# Editing a minibinder against a MarR-type helix-turn-helix protein

The target was an HTH marR-type domain-containing protein from Eubacteriales, possibly one domain of a longer chain.

Target sequence: MQRVIQSTISFYVMEFYKQFAAYTTQQLQEFGLSFGMMYFVIYVGKHPGCTPAEMTKKLHLDWGHCQRSVIKLVEDGFMTREKQGRSYHLGLTPAGERAFRTCHQVFFDWDAQNLSGLTEEEQHQLLSLLQKAARTRKESV

Starting binder, 72 residues: GIDDLFDLIDDEQFDEAMRLAKRLIRENKRRGDEDLELELYEALDNIFWDAVDAGQDKEAVEERLIDLYDNA

The predicted pose of the binder on its target:
Amino acid sequence: MQRVIQSTISFYVMEFYKQFAAYTTQQLQEFGLSFGMMYFVIYVGKHPGCTPAEMTKKLHLDWGHCQRSVIKLVEDGFMTREKQGRSYHLGLTPAGERAFRTCHQVFFDWDAQNLSGLTEEEQHQLLSLLQKAARTRKESV
Amino acid sequence: GIDDLFDLIDDEQFDEAMRLAKRLIRENKRRGDEDLELELYEALDNIFWDAVDAGQDKEAVEERLIDLYDNA
Repeated sequence: MQRVIQSTISFYVMEFYKQFAAYTTQQLQEFGLSFGMMYFVIYVGKHPGCTPAEMTKKLHLDWGHCQRSVIKLVEDGFMTREKQGRSYHLGLTPAGERAFRTCHQVFFDWDAQNLSGLTEEEQHQLLSLLQKAARTRKESV
Repeated sequence: GIDDLFDLIDDEQFDEAMRLAKRLIRENKRRGDEDLELELYEALDNIFWDAVDAGQDKEAVEERLIDLYDNA
């Protein structure tokens, strides 16, 4: 068999990532929220009162990237920060809560719009295989 | 150690706090103490927000702290 990149799962992962990023960027445009900020908004929405340090560790992020993102989200009015003892605790503003709901929903909307060529059974099987593959990858690094 | 770092931050001695934080981060990269790493991240967060609340330039403090972390 000829070795072409279109015969790899990686090629289609890159294609789906580009499509999802473009879709998400469009959906977040009304908030002025970039695609790169989405996971921070989701994390704080799910973990109100968390610290930036906890978020950095749990998301396995570079500290500088996390700090720049939190600073911008507070500056832009999506997050609050409140000092309690030795820690700053993050929360979402009302604008942040609205953005959080969209950030959460775009995953489900993208799947519904872009996977309709697969049956329900095929979508379920694809998800199961991706989950299985993702667990195996965590063991290697 | 780490308690001294937070004492410096509480006293608003941010330049000295940054110097101590850099040393502690460098030492902890060798040791790999995950609990201390988390406390150091908290200290950096405090340096940033406390310095900005004390009137220092946000972008300047941010740049200094990122530089500090990357070069430790």

The site combined a helical surface, including target P52, A53, K57, W63, R68 and I71, with a strand-and-loop region bearing R81, K83, R86 and Y88. The binder met it mainly through helix 3, with further contacts from helices 1 and 4.

All structures and changes in binding described here were computed, and none was measured. Each round edited the baseline, meaning the best design up to that point, and was judged against it.

## Round 1: D45->E

D45->E, in binder helix 3, left predicted affinity about the same. The longer acid stayed against target P52 and added a hydrogen bond to the backbone of target A53. However, binder Y41 lost contact with target T56 and K57, and binder L65 with target W63, so gains and losses may have cancelled. The edit was not kept.

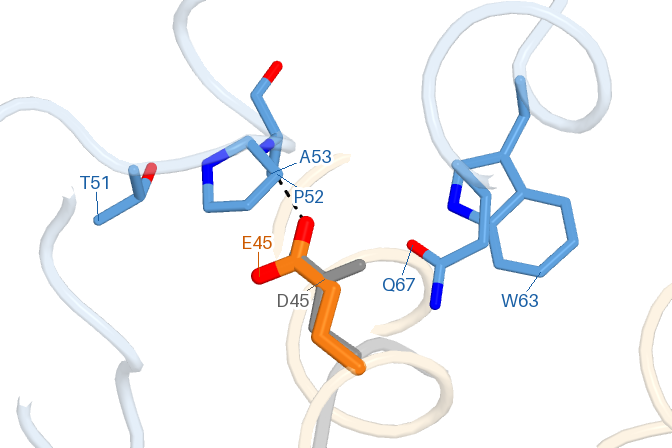
D45->E near target P52, A53 and Q67, with the old side chain in gray, the new one in orange and target residues in blue. These views use one predicted model apiece and draw its polar contacts as dashes; the text counts only contacts that most of the models share.

## Round 2: N46->D

N46->D, in helix 3, made little difference to predicted binding. The asparagine had hydrogen-bonded to target K83 and the backbone of target R86. Aspartate formed a salt bridge with K83 and still rested on target Y88, but gave up the backbone bond. This looked like an even trade, and the baseline stood.

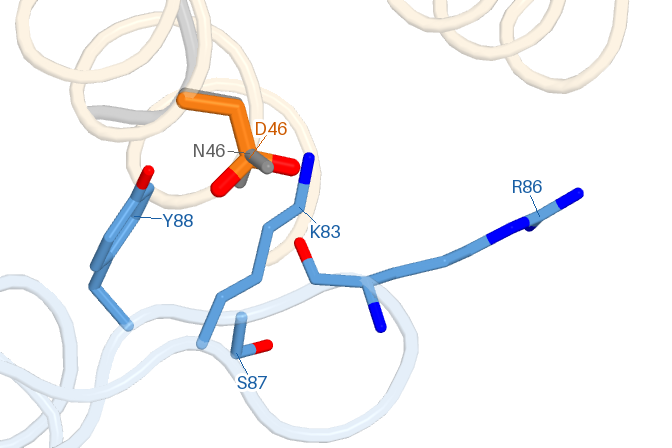
N46->D beside target K83, R86, S87 and Y88.

## Round 3: W49->Y

W49->Y, in helix 3, was predicted to diminish binding. Tryptophan had spanned target I71 and V74 on the helical side and R81 and Y88 on the strands. Tyrosine gained a hydrogen bond to target Q67 but lost V74, and binder helix 4 shed some packing. The new polar contacts apparently could not replace the broader ring, so W49 stayed.

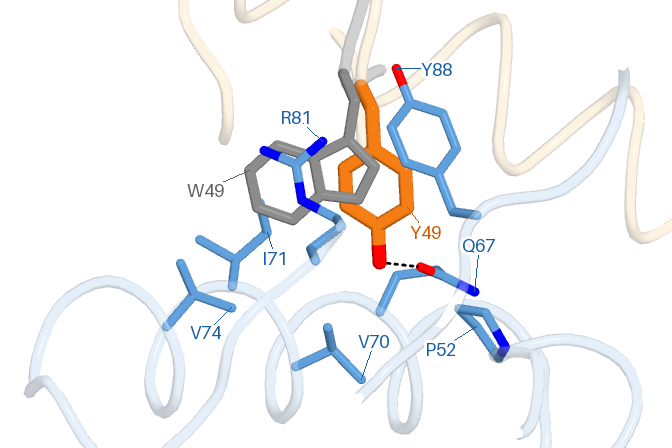
W49->Y among target Q67, I71, V74, R81 and Y88.

## Round 4: I66->V

With I66->V, in helix 4, predicted affinity held roughly steady. Isoleucine had leaned against target R68, whereas valine, one carbon smaller, only grazed target W63, G64 and R68. The original contact therefore seemed to contribute little. The edit was set aside.

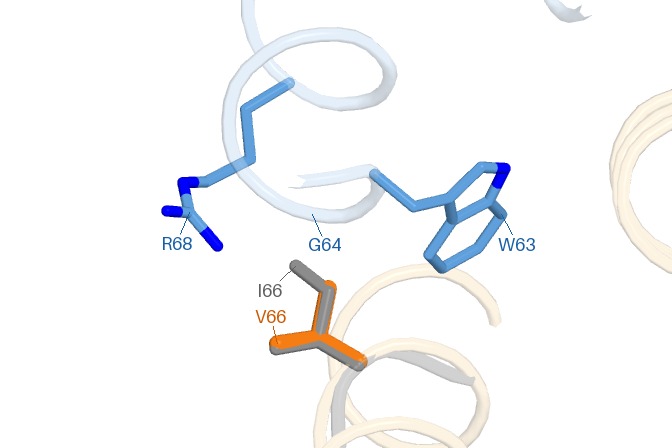
I66->V facing target W63, G64 and R68.

## Round 5: L38->M

The helix 3 edit L38->M was expected to leave affinity essentially unchanged. Methionine preserved the contact with target A53 and extended to target E54 and K57. Meanwhile, binder K58, L65 and I66 lost their packing against the target, perhaps offsetting the added reach. Leucine was retained.

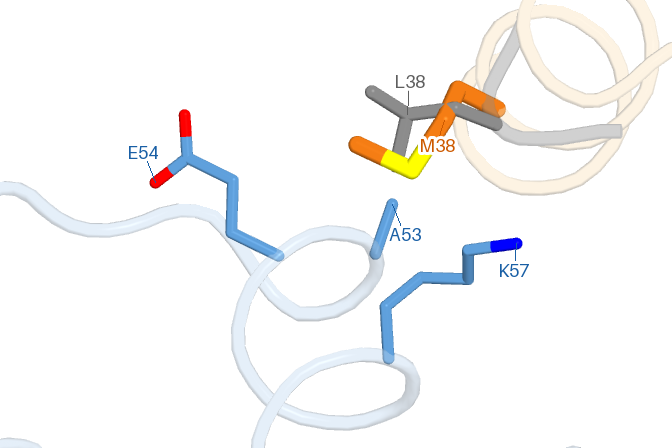
L38->M alongside target A53, E54 and K57.

## Round 6: W49->V

Predicted affinity fell with W49->V. The small, branched side chain still touched target R81 and Y88 but no longer reached target I71 or V74. The salt bridge from binder D53 to R81 also disappeared, suggesting that tryptophan helped position that arginine as well as filling space. The edit was dropped.

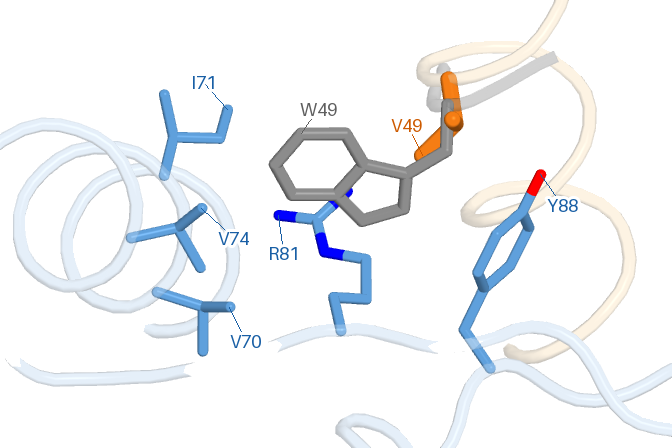
W49->V with target I71, V74, R81 and Y88.

## Round 7: D50->N

D50->N, in helix 3, was expected to reduce affinity. Aspartate had made a salt bridge with target K83 and a hydrogen bond with target Y88. The neutral amide kept the hydrogen bond but lost the bridge. Because the two side chains are so similar in shape, charge was the likely difference, and D50 remained.

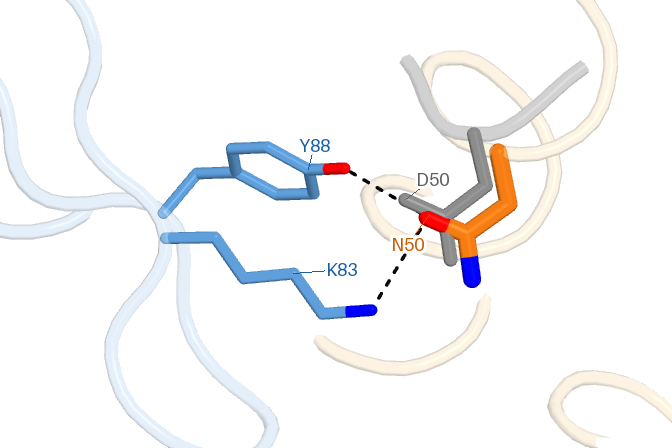
D50->N next to target K83 and Y88.

## Round 8: D3->E

D3->E, in helix 1, had no clear effect on predicted binding. Either acid formed a salt bridge with target R86. A pairing between the start of the binder chain and a target loop may have had enough freedom to absorb the extra length. The baseline was unchanged.

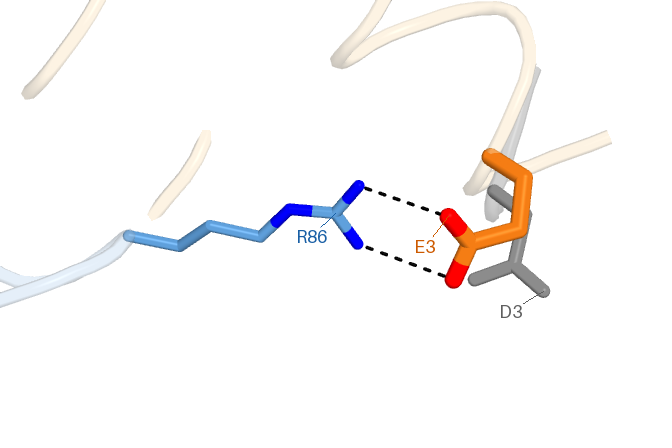
D3->E opposite target R86.

## Round 9: D53->E

D53->E, in helix 3, was predicted to diminish binding and was not adopted. The salt bridge to target R81 survived. Binder K58 lost contact with target I71, but that had also happened without penalty in round 8, so the contacts did not explain the result. One possibility was a greater cost of holding the more flexible glutamate in place.

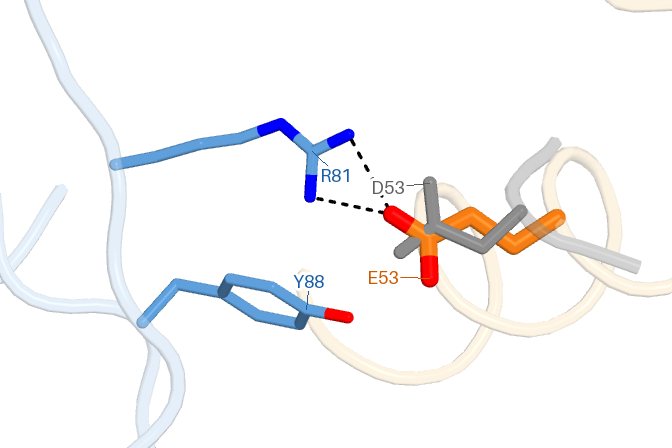
D53->E near target R81 and Y88.

## Round 10: W49->L

W49->L lowered predicted affinity. Like valine, leucine stayed against target R81 and Y88 while losing target I71 and V74, and binder D53 again lost its bridge to R81. Hydrophobic character alone did not appear sufficient here, and the baseline kept tryptophan.

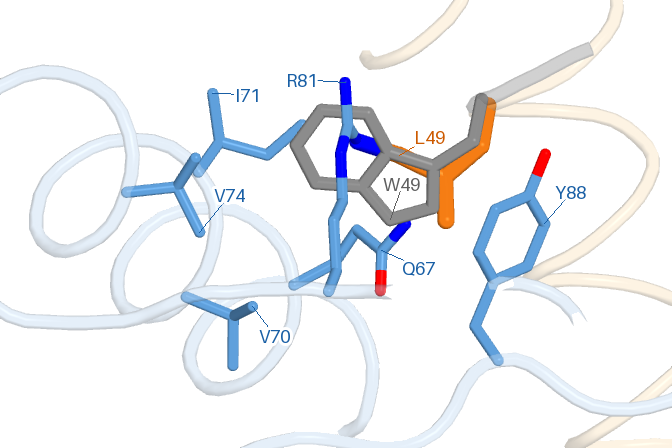
W49->L amid target I71, V74, R81 and Y88.

## Round 11: E62->F

E62->F, in helix 4, was predicted to boost binding. Glutamate had rested on target I71, while phenylalanine covered target Q67 and R68 as well. Binder K58 lost its contact with I71, and binder I66 its contact with R68. The ring probably suited this patch because isoleucine and the carbon stems of glutamine and arginine offer a largely nonpolar surface, where an acid is costly to bury. This design became the baseline.

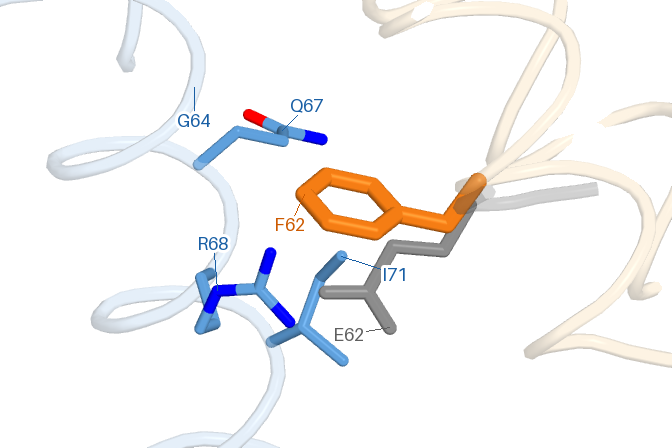
E62->F against target G64, Q67, R68 and I71.

## Round 12: W49->M

On the new baseline, W49->M was expected to reduce affinity. Despite its length, methionine repeated the pattern of valine and leucine: it touched target R81 and Y88, missed target I71 and V74, and left binder D53 without its salt bridge. A flexible chain seemed a poor substitute for a broad, rigid ring. The edit was discarded.

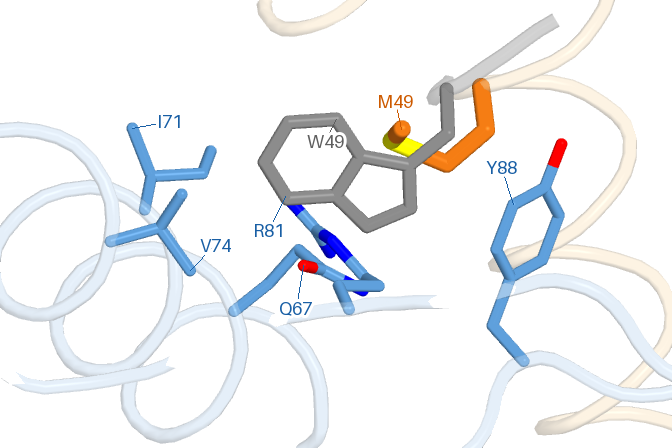
W49->M surrounded by target I71, V74, R81 and Y88.

## Round 13: E34->R

Predicted affinity scarcely moved with E34->R, in helix 3. Glutamate had only brushed target K57, and arginine placed a like charge near that lysine. The tolerance of a charge reversal suggested a peripheral position where water screened the repulsion. The baseline kept E34.

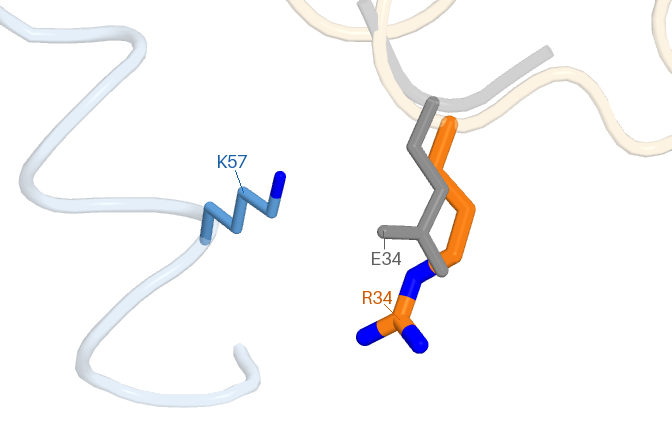
E34->R close to target K57.

## Round 14: L65->Q

With L65->Q, in helix 4, predicted affinity fell. Both side chains lay against target W63, so the contact pattern alone gave no explanation. A polar amide was plausibly a poorer partner for that ring, since it would shed water without gaining a hydrogen bond to the target. Leucine stayed.

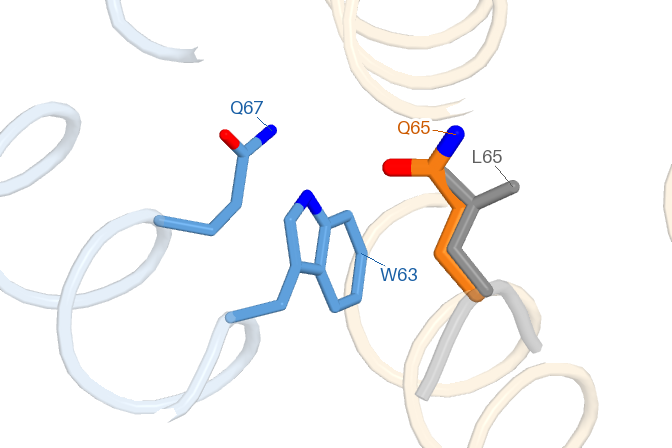
L65->Q beside target W63 and Q67.

## Round 15: E63->L

E63->L, in binder helix 4, was predicted to leave binding much as it was. Neither side chain made lasting contact with the target. Binder K58 came to touch target E75, with no evident benefit. Unlike at neighboring position 62, a nonpolar group here apparently had nothing to cover, and it was not carried forward.

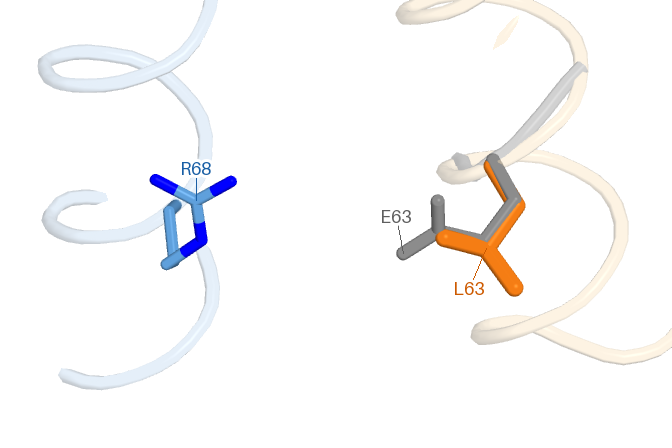
Binder E63->L shown with target R68.

## Round 16: F62->I

F62->I gave about the same predicted affinity as the baseline. Isoleucine maintained the contacts with target Q67, R68 and I71 and added target W63, while binder I66 regained R68. This suggested that the gain in round 11 came from hydrophobic coverage and did not require an aromatic ring. F62 remained in the baseline.

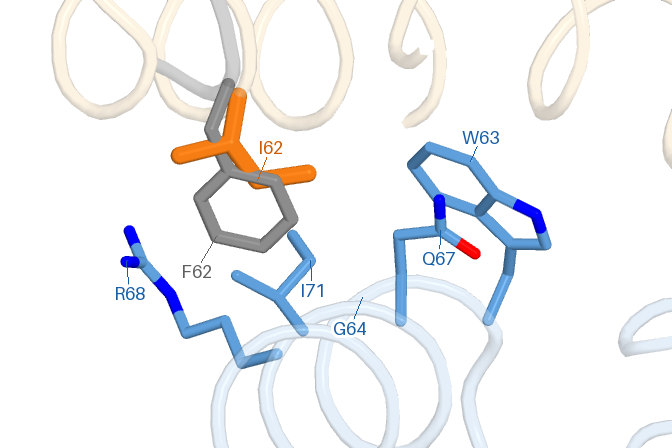
F62->I facing target W63, Q67, R68 and I71.

## Round 17: W49->F

W49->F was predicted to diminish binding. Phenylalanine held on to target R81 and Y88 but lost target I71 and V74. This time binder D53 kept its salt bridge, as it had with tyrosine, so breaking that bridge could not account for every result at position 49. The shared deficit was more likely the loss of tryptophan's large surface. The edit was rejected.

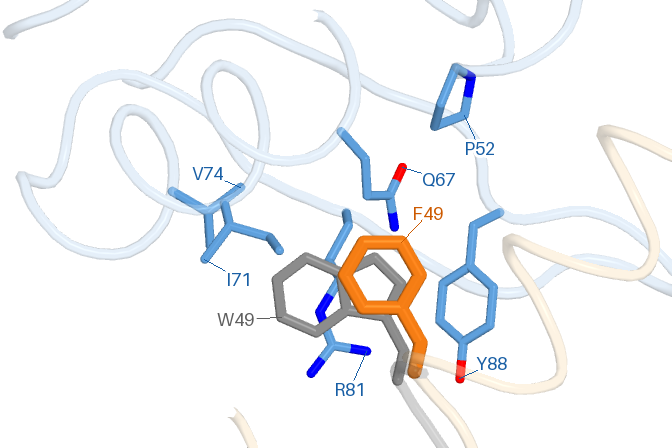
W49->F among target P52, I71, V74, R81 and Y88.

## Round 18: F48->I

F48->I, in helix 3, was expected to reduce affinity. Phenylalanine had lain against target I71, and isoleucine kept that contact while also touching target W63 and Q67, so the contacts did not explain the decline. The branched side chain may have suited the helix or the binder's own packing less well. F48 was retained.

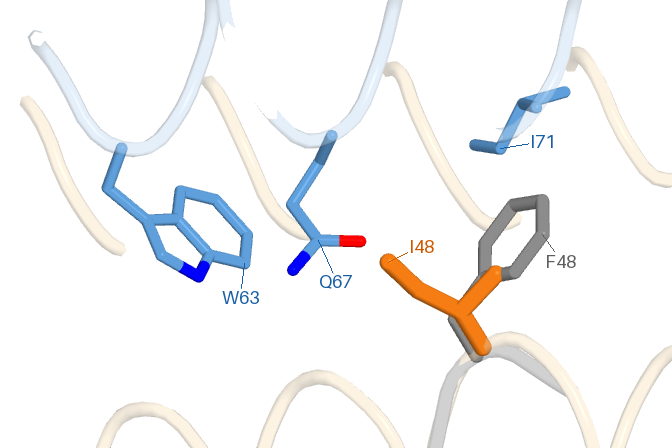
F48->I near target W63, Q67 and I71.

## Round 19: D45->T

Predicted affinity rose sharply with D45->T, in helix 3. Aspartate had touched target P52, whereas threonine nestled among target P52, Q67 and Y88 and hydrogen-bonded to Q67. Nearby, binder W49 exchanged target I71 and V74 for V70, and binder K58 met target E75.

Threonine probably fitted this partly enclosed spot because it offered a methyl group and a hydroxyl without burying a charge. That reading also fitted round 1, where a longer acid brought no gain. The edit joined the baseline.

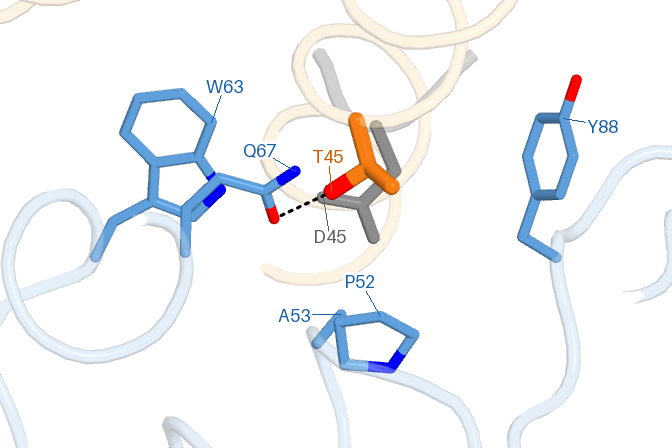
D45->T amid target P52, A53, W63, Q67 and Y88.

## The final design

The best design overall carried D45->T/E62->F. It was predicted to bind far better than the starting binder, and its interface was modelled with confidence.

Final sequence: GIDDLFDLIDDEQFDEAMRLAKRLIRENKRRGDEDLELELYEALTNIFWDAVDAGQDKEAVFERLIDLYDNA

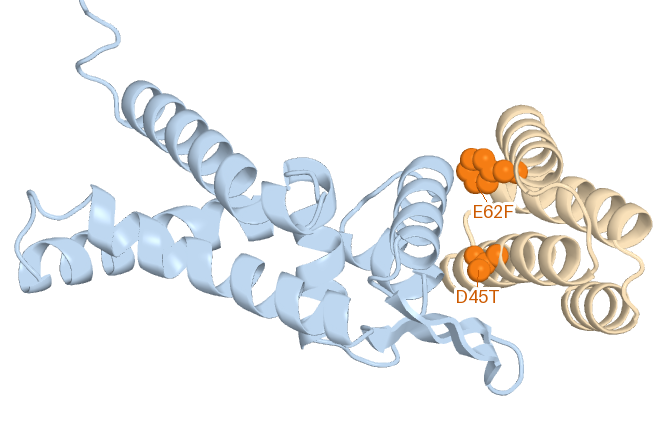
The final complex, with the target in pale blue, the binder in pale orange and the side chains of D45->T/E62->F as orange spheres.

## What this target wants from a binder

In binder helix 3, the predictions favored a small, uncharged threonine at position 45, able to fit against target P52 and Y88 and hydrogen-bond to target Q67. At position 49 they favored tryptophan, next to target R81 and Y88, over every smaller aromatic or aliphatic replacement tried. Its partners on the target helix shifted in the final design, so its bulk seemed more important than any particular contact there. Phenylalanine was preferred to isoleucine at position 48.

In helix 4, the predictions favored nonpolar side chains: phenylalanine or isoleucine at position 62, over target Q67, R68 and I71, and leucine at position 65, against target W63. Facing the target's strands, they favored aspartates at binder positions 50 and 53, paired with target K83 and R81 respectively.

The edits tried at binder positions 3, 34, 38, 46, 63 and 66 made little predicted difference. The changes to avoid, according to the predictions, were shrinking binder W49, replacing the ring of F48 with isoleucine, neutralizing D50, lengthening D53 and making L65 polar.